The target was a bacterial GyrI-like small molecule binding domain-containing protein.

Target sequence: MAEQKFDFKKEFKNIYLQKTQPVIVEVPPMTYLCVDGKGNPNTTQEYKDALAILYGLSYTIKMSKMDGTQPVGYFDYVVPPLEGLWWMENGEGFDGIHITDKTRFCWTSMIGLPSFVNEGILEQAKEKLHKKNPELDLSRAHMEIMEEGLCAQIMHLGSYDDEPGTILQMKEFLEKEGYITDINEKRRHHEIYFNDPRKTAPEKLKTIIRHPVRKV

Starting nanobody, numbered sequentially along the chain: QVQLVESGGALVQPGGSLRLSCAASGFFSRLDVFRWYRQAPGKEREWVAGIMLFNGDTSYEDSVKGRFTISRDDARNTVYLQMNSLKPEDTAVYYCAKAEIFGRGYSKEYWGQGTQVTVSS

A model of the two together, with the target as the first chain:
């Protein structure tokens, strides 16, 4: 009998639902491994380093069973999708519909963590990864519990530059259903990336867009 | 510029084995992803296998699972496709491609010229 792994997409079905029609969701508190930064994700080394840090630490924790260093309370799991929070520095670089200056992006890149991970386990993973990859600045990584609460979300198919059309579709749904977007300094534009880099063609990108909302 | 050179394609009998190589210019990055594709005559190019270099995680198209293995050799900047139990339907030009893991900023794919594999009695 094959061992059943914990899978975030199965355990939190509603918040990882890949539907191209918008839905209202209540997002439970989620724990993330996070790396903050600024700048255009297409060009800045800061973003590439953030991804290397996130994947490096996530897989160090997941694969710890392979060499017998698994922490107390460890259970095997599927590393969940990469996620990101995005906003504009001082609101600049956005003309109300389109992003006009990607260098103004601020972001938190993040990957969900299973319940057994605590600060000590993260520090142990940082020590192990540092030995293997001393060039990574692992001080950039932290754990955070995020309580997003009431949100709307929709799956976007295609390039990130085509997101305005999908966002308008979600906004029309919100108006019809009696909600308003509630993006502010504490409640950000959120993306979840379902691309499998081992096989995904560029034109088949799948991204969940999630916006905080409030009822009107 | 990233350059990829495939080699190792040959004529083999059904049930045989073959190892394809994809030599990359420059050193591997921890975010690099390599993929193998194939294109049979008169058909569209199809994905065969992929590997993420930072941890060696792999994925395979269903018809090749258990028969094909993708692997890497960092010292030689080379990715391999070991093909076992070859069948006539595996006949195709095999292409190596390189991309990067990314969240929002999707990187370009780079392609080799292909190497011919023919499975025939």
């Amino acid at each position: 009998m094959a061992e059943q792994k914990f899978d975030f997409k199965k355990e939190f079905k509603n918040i990882y639902l890949q539907k191209t029609q918008p839905v209202i969701v209540e997002v439970p508190p989620m724990t993330y491994l996070c790396v903050d930064g600024k700048g255009n994700p297409n060009t800045t080394q800061e973003y590439k380093d953030a991804l290397a840090i996130l994947y490096g630490l996530s897989y160090t924790i997941k694969m710890s069973k392979m060499d017998g260093t698994q922490p107390v309370g460890y259970f095997d799991y599927v590393v969940p999708p990469l996620e990101g929070l995005w906003w504009m520095e001082n609101g600049e670089g956005f003309d109300g519909i389109h992003i006009t200056d990607k260098t103004r992006f601020c972001w938190t890149s993040m990957i969900g963590l299973p319940s057994f991970v605590n600060e000590g386990i993260l520090e142990q993973a940082k020590e192990k990864l540092h030995k293997k990859n001393p060039e990574l600045d692992l001080s950039r990584a932290h754990m955070e519990i995020m309580e997003e609460g009431l949100c709307a979300q929709i799956m976007h198919l295609g390039s990130y530059d085509d997101e305005p059309g999908t966002i308008l579709q979600m906004k029309e749904f919100l108006e019809k259903e009696g909600y308003i977007t509630d993006i502010n300094e504490k409640r950000r534009h959120h993306e979840i990336y379902f691309n499998d880099p081992r096989k995904t063609a560029p034109e088949k990108l799948k991204t969940i867009i999630r916006h905080p909302v409030r009822k009107v | 510029q990233v350059q990829l050179v495939e080699s190792g394609g040959a004529l083999v009998q059904p049930g045989g084995s073959l190892r394809l190589s994809c030599a990359a210019s420059g050193f591997f990055s921890r975010l690099d992803v390599f993929r193998w594709y194939r294109q049979a005559p008169g058909k569209e190019r199809e994905w065969v296998a992929g590997i993420m270099l930072f941890n060696g995680d792999t994925s395979y198209e269903d018809s090749v699972k258990g028969r094909f293995t993708i692997s890497r050799d960092d010292a030689r900047n080379t990715v391999y496709l070991q093909m076992n139990s070859l069948k006539p339907e595996d006949t195709a030009v095999y292409y190596c491609a390189k991309a990067e893991i990314f969240g929002r900023g999707y990187s370009k794919e780079y392609w080799g010229q292909g190497t011919q594999v023919t499975v025939s009695s």

Nothing was measured experimentally; all structures and binding effects were computational predictions.

## Mutant 1: F54→W

The predicted affinity conferred by F54→W trailed that of the reference, initially the starting nanobody. In CDR2, F54 lay against Y55 and Y59 of a target helix. Tryptophan kept both contacts, reached target G56 and formed a hydrogen bond to the Y55 backbone. These additions brought no benefit, perhaps because the larger ring was harder to accommodate beside the helix.

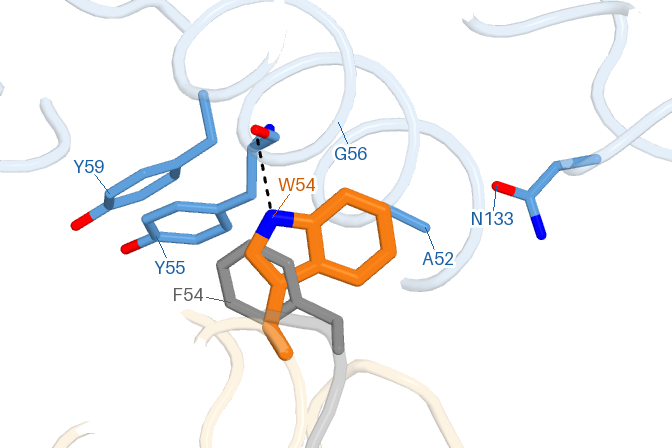
F54→W is shown with the old side chain in gray, the new one in orange, and target residues including Y55, G56 and Y59 in blue. Dashes in these pictures mark polar contacts in a single prediction; a bond that most other predictions lack is treated as absent in the text.

## Mutant 2: T58→I + R104→S

Versus the reference, T58→I + R104→S was predicted to bind far worse. The backbone of T58 in CDR2 had been hydrogen-bonded to target R198. R104 in CDR3 had formed salt bridges with target E163 and E191, rested against W86 and Y160, and made a backbone hydrogen bond to Y47. The mutant could not be placed reliably on the target. Losing arginine's reach and charge was a plausible cause, but the two substitutions were not separated.

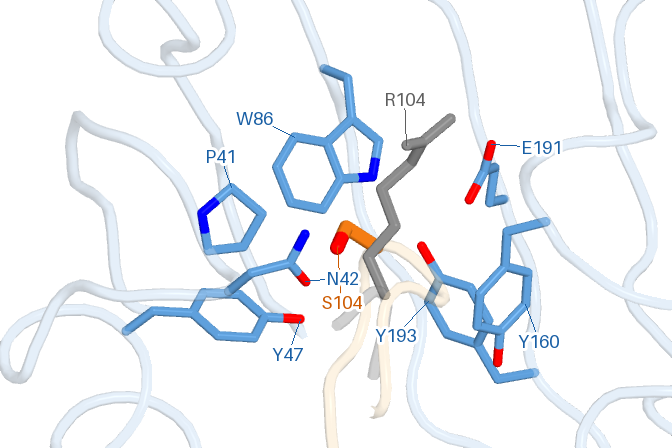
R104→S is shown among target residues including Y47, W86, Y160 and E191.

## Mutant 3: R104→H

Here R104→H was examined. Predicted binding was greatly diminished, and no dependable pose emerged. Histidine is shorter than arginine and mostly uncharged at neutral pH, so it was probably a poor substitute between target E163 and E191.

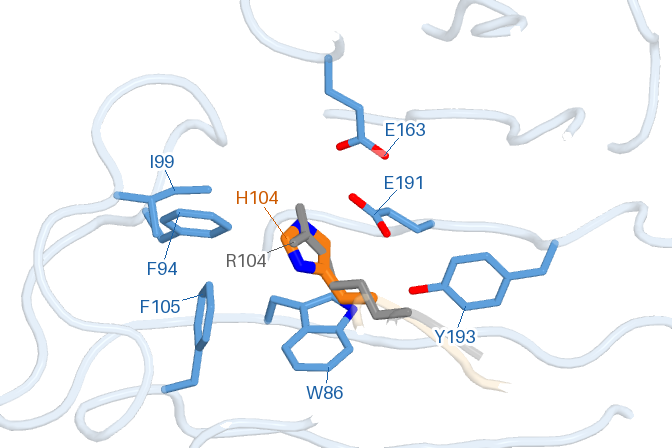
R104→H is shown near target W86, E163, E191 and Y193.

## Mutant 4: I51→P

Carrying I51→P, the binder formed a modelled interaction far weaker than that of the reference. I51 in CDR2 had only grazed target R198, so lost contact hardly explained the result. The mutant's placement was uncertain. Proline restricts the backbone and lacks an amide hydrogen, and it may have distorted the segment supporting the loop.

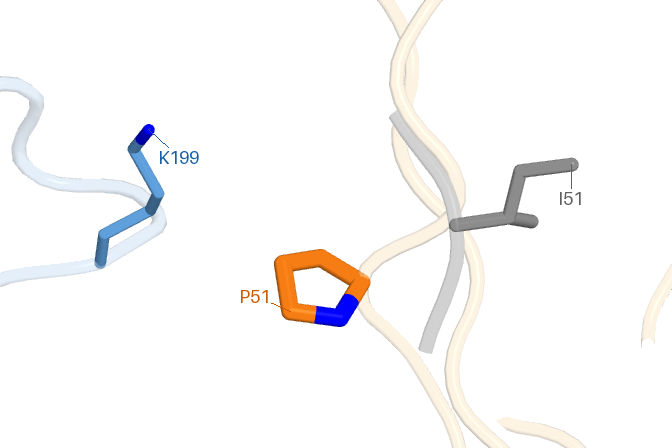
I51→P is shown near target K199, with the old binder overlaid on the new pose.

## Mutant 5: F54→V

Within the binder, the F54→V change increased predicted affinity, and this mutant became the reference. Phenylalanine had touched target Y55 and Y59, whereas valine touched only Y55 in this model. Together with the tryptophan result, this suggested that a compact nonpolar side chain suited the helix surface better than a large ring, even though it covered less of it.

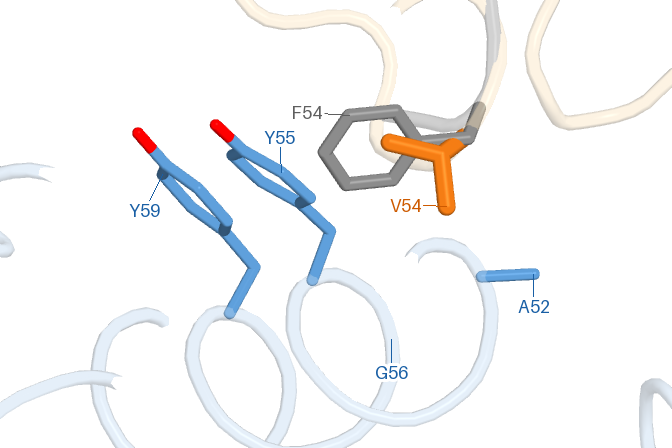
F54→V is shown beside target A52, Y55, G56 and Y59.

## Mutant 6: R104→N

The predicted affinity conferred by R104→N roughly equalled that of the reference, which was retained. The binder adopted a different pose. In place of arginine's salt bridges and aromatic contacts, asparagine lay against target V78 and shared a backbone-to-backbone hydrogen bond with V79. The tie therefore appeared to reflect another way of binding, and did not show that asparagine could fill arginine's site.

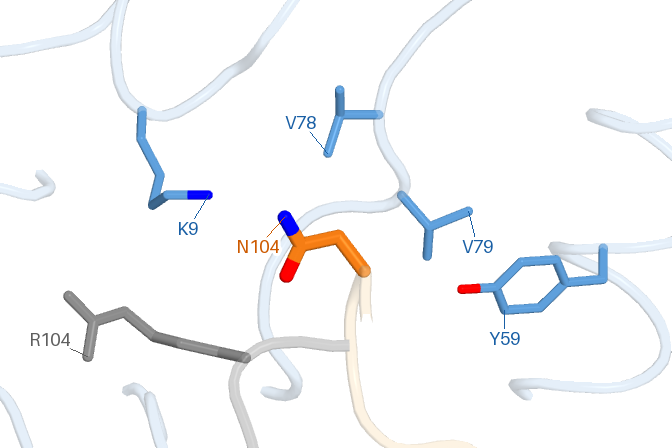
R104→N is shown near target V78 and V79, with the old binder overlaid on the new pose.

## Mutant 7: L31→I

Versus the reference, L31→I was predicted to bind better, and it was carried forward with V54. Leucine at this CDR1 position had touched target K48, L51 and A52, while isoleucine touched only K48. The contacts did not explain the gain, although isoleucine's branching close to the backbone may have favored a suitable loop shape.

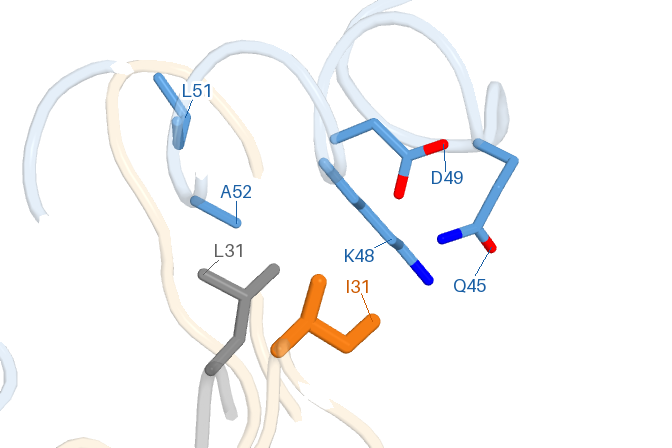
L31→I is shown beside target K48, L51 and A52.

## Mutant 8: V54→K + R104→F

Here V54→K + R104→F was examined. Computed binding fell sharply, and no reliable complex was obtained. In the current reference, V54 touched target A52 and made a backbone hydrogen bond to N133, while R104 still paired with target E163 and E191. The mutant added a charge at a largely nonpolar contact and removed one from an acidic site. Either change, or both, could have been responsible.

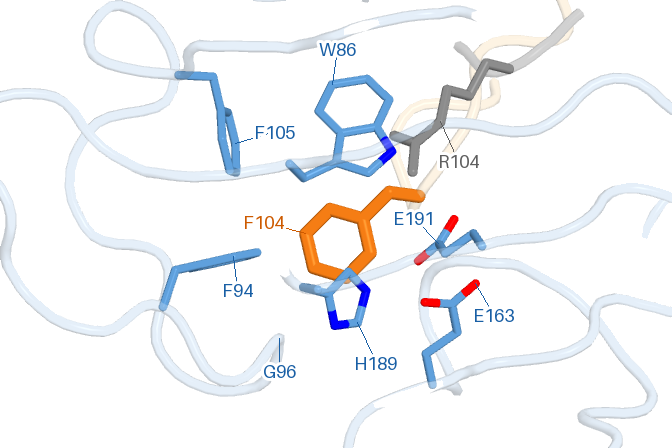
R104→F is shown near target W86, E163 and E191, with the old binder overlaid on the new pose.

## Mutant 9: I31→P

Carrying I31→P, the binder was predicted to interact far more weakly than the reference did. Isoleucine's contact with target K48 gave way to a proline contact with A52, one helical turn along. So small an exchange seemed insufficient to explain the loss, and proline's rigidity may also have disturbed CDR1.

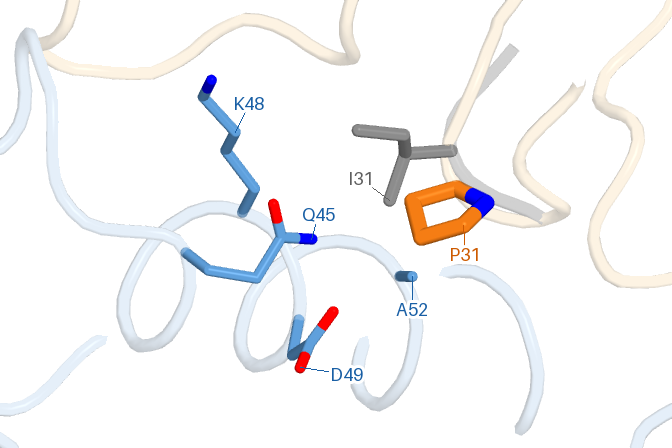
I31→P is shown beside target Q45, K48, D49 and A52.

## Mutant 10: M52→F

Within the binder, the M52→F change greatly decreased predicted affinity. M52 in CDR2 had spanned target Y55 and Y59 on the helix and R198 on a loop. Phenylalanine retained only Y55, and a new hydrogen bond from binder R35 to the R198 backbone did not compensate. Flexible methionine probably fitted between the two surfaces in a way that a rigid ring could not.

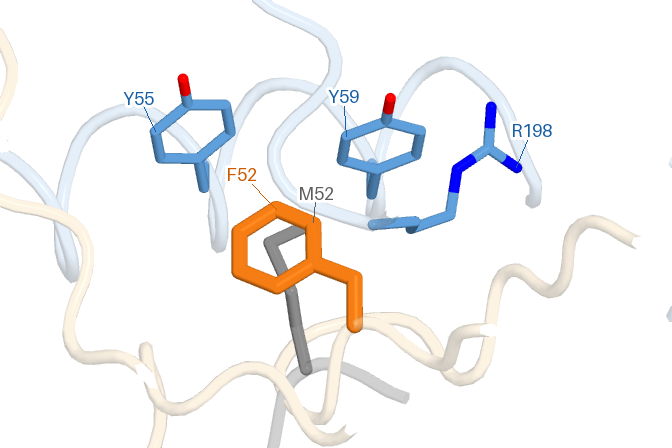
M52→F is shown with target Y55, Y59 and R198.

## Mutant 11: I101→F

The predicted affinity conferred by I101→F fell far short of that of the reference. I101 in CDR3 had nestled against target L51 and Y55, whereas phenylalanine met P197 instead. The ring may have been too bulky for the space beside the helix, and its contact with the target loop was apparently a poor replacement.

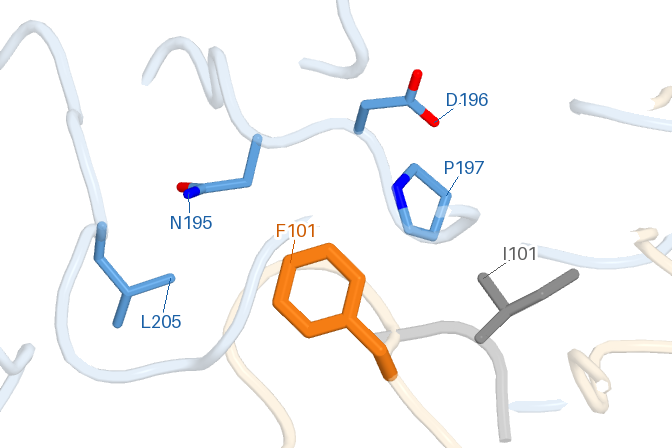
I101→F is shown near target D196, P197 and L205, with the old binder overlaid on the new pose.

## Mutant 12: R35→N

Versus the reference, R35→N was predicted to bind far worse. R35 in CDR1 had donated hydrogen bonds to the backbone of target P197 and T200 while lying along R198 and K199. With asparagine, no convincing pose was found. Asparagine can also donate hydrogen bonds, but it was probably too short to hold this loop.

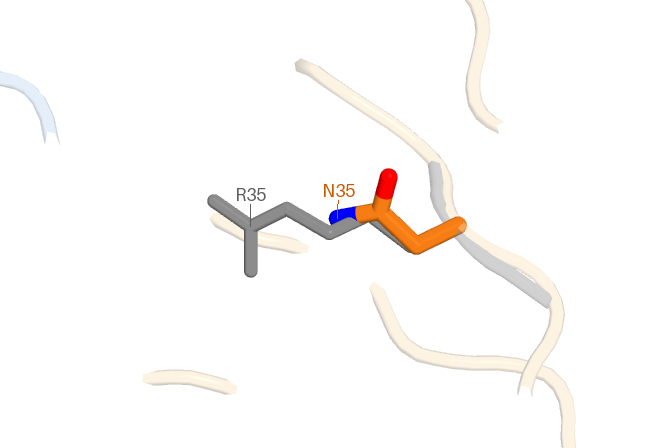
R35→N is shown with the old binder overlaid on the new pose and no target residue close enough to draw.

## Mutant 13: R30→I + E109→L

Here R30→I + E109→L was examined. Predicted binding was enhanced, and both substitutions entered the reference. R30 in CDR1 had formed salt bridges with target D49 and E135 and touched L136; isoleucine instead settled against A52, G56 and N133. E109 in CDR3 had only brushed target A201, and leucine made no consistent contact. Binder R35 also gained a hydrogen bond to the backbone of target R198.

Surface salt bridges compete with water, so nonpolar packing at position 30 may have been worth more. Neither substitution was tested alone, however, and an indirect effect of L109 remained possible.

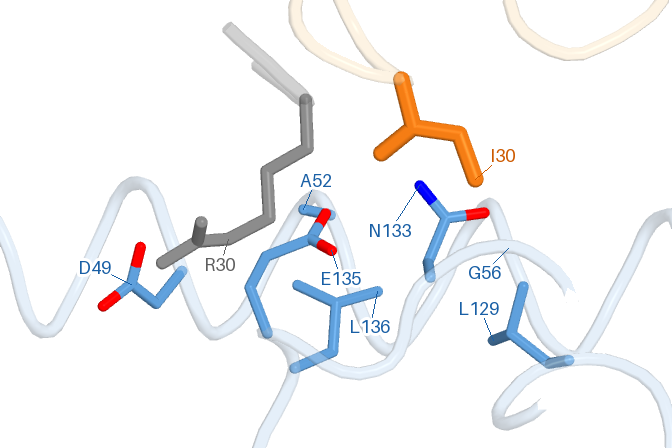
R30→I is shown among target D49, A52, G56, N133 and E135.

## Mutant 14: N55→D

Carrying N55→D, the binder formed a modelled interaction that roughly matched that of the reference, so N55 was kept. This CDR2 asparagine both touched and hydrogen-bonded to target Y59. Aspartate preserved the contact but lost the bond, while binder D57 gained a salt bridge with target R198. The loss and the gain may have offset each other.

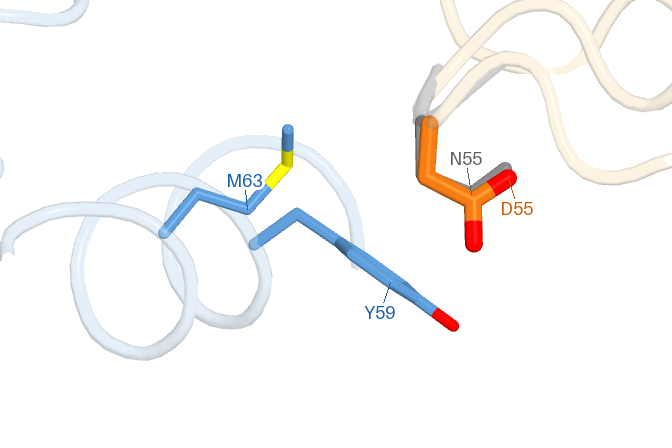
N55→D is shown beside target Y59 and M63.

## Mutant 15: G103→V

Within the binder, the G103→V change decreased predicted affinity. Valine retained the backbone hydrogen bond from this CDR3 position to target Y160 and added contacts with L51 and L82, while binder R104 gained packing against target Y47. The contacts thus offered no reason for the decline. Glycine may have allowed a backbone conformation that valine could adopt only under strain.

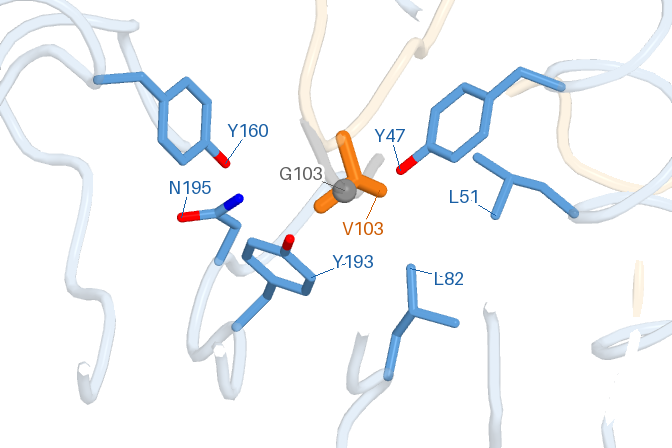
G103→V is shown among target Y47, L51, L82 and Y160.

## Mutant 16: S107→W

The predicted affinity conferred by S107→W trailed that of the reference. S107 in CDR3 had no persistent partner, whereas tryptophan lay against target P197 and R198 and hydrogen-bonded to the P197 backbone. The pose shifted, giving binder I31 and A99 backbone hydrogen bonds to R198. In exchange, binder V33 lost its contact with P197, and R35 lost both its bond to P197 and its contact with target K199. The new interactions appeared to displace more valuable ones.

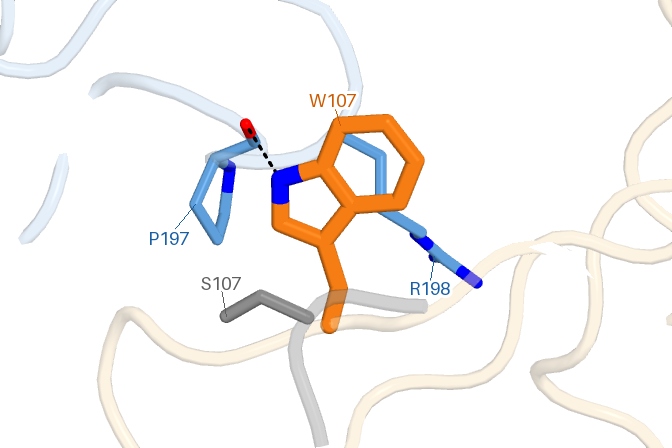
S107→W is shown beside target P197 and R198, with the old binder overlaid on the new pose.

## Mutant 17: V54→Q

Versus the reference, V54→Q was predicted to bind far worse. Valine in this reference rested against target Y55 and Y59, but the glutamine mutant could not be positioned with confidence. Burying a longer, polar side chain against the tyrosines was probably costly, consistent with valine's advantage over the other residues tried here.

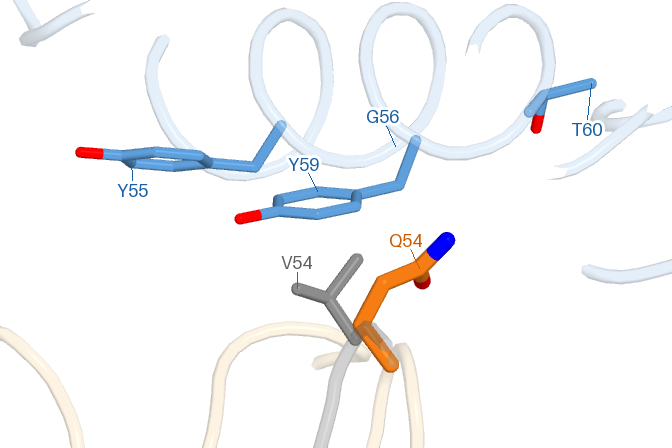
V54→Q is shown beside target Y55, G56, Y59 and T60.

## The final design and the target's preferences

The best design was mutant 13, which differed from the start by R30→I + L31→I + F54→V + E109→L. It was predicted to bind far better than the starting nanobody, and its interface was modelled with confidence.

Final sequence: QVQLVESGGALVQPGGSLRLSCAASGFFSIIDVFRWYRQAPGKEREWVAGIMLVNGDTSYEDSVKGRFTISRDDARNTVYLQMNSLKPEDTAVYYCAKAEIFGRGYSKLYWGQGTQVTVSS

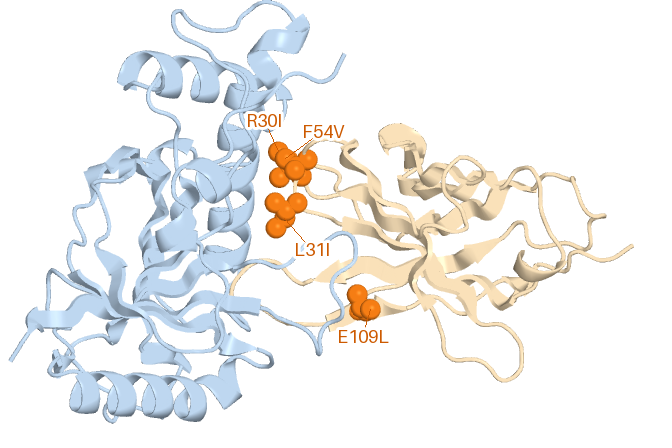
The whole final complex is shown with the target in pale blue, the binder in pale orange and the side chains that differ from the start as orange spheres.

The predictions favored a binder anchored by two arginines. R35 held the backbone of the target loop from P197 to T200, supported by binder V33, W47 and T58. R104 reached target E163 and E191 amid the aromatic residues W86, Y160 and Y193. Both positions appeared to need a long, positively charged hydrogen-bond donor, since the only tolerated replacement, N104, came with a different pose.

Along the target helix from K48 to Y59, the predictions favored nonpolar side chains of modest size: isoleucine at binder position 31, valine at 54, flexible methionine at 52 and, in combination with L109, isoleucine at 30. They also favored keeping I101 and G103 in CDR3, while position 55 accepted either asparagine or aspartate.

They disfavored aromatic rings at binder positions 52, 54, 101 and 107, a long polar side chain at 54, and proline at 31 or 51. Added contacts alone were a poor guide to predicted affinity, which was best served by side chains that fitted the helix and left both arginines in place.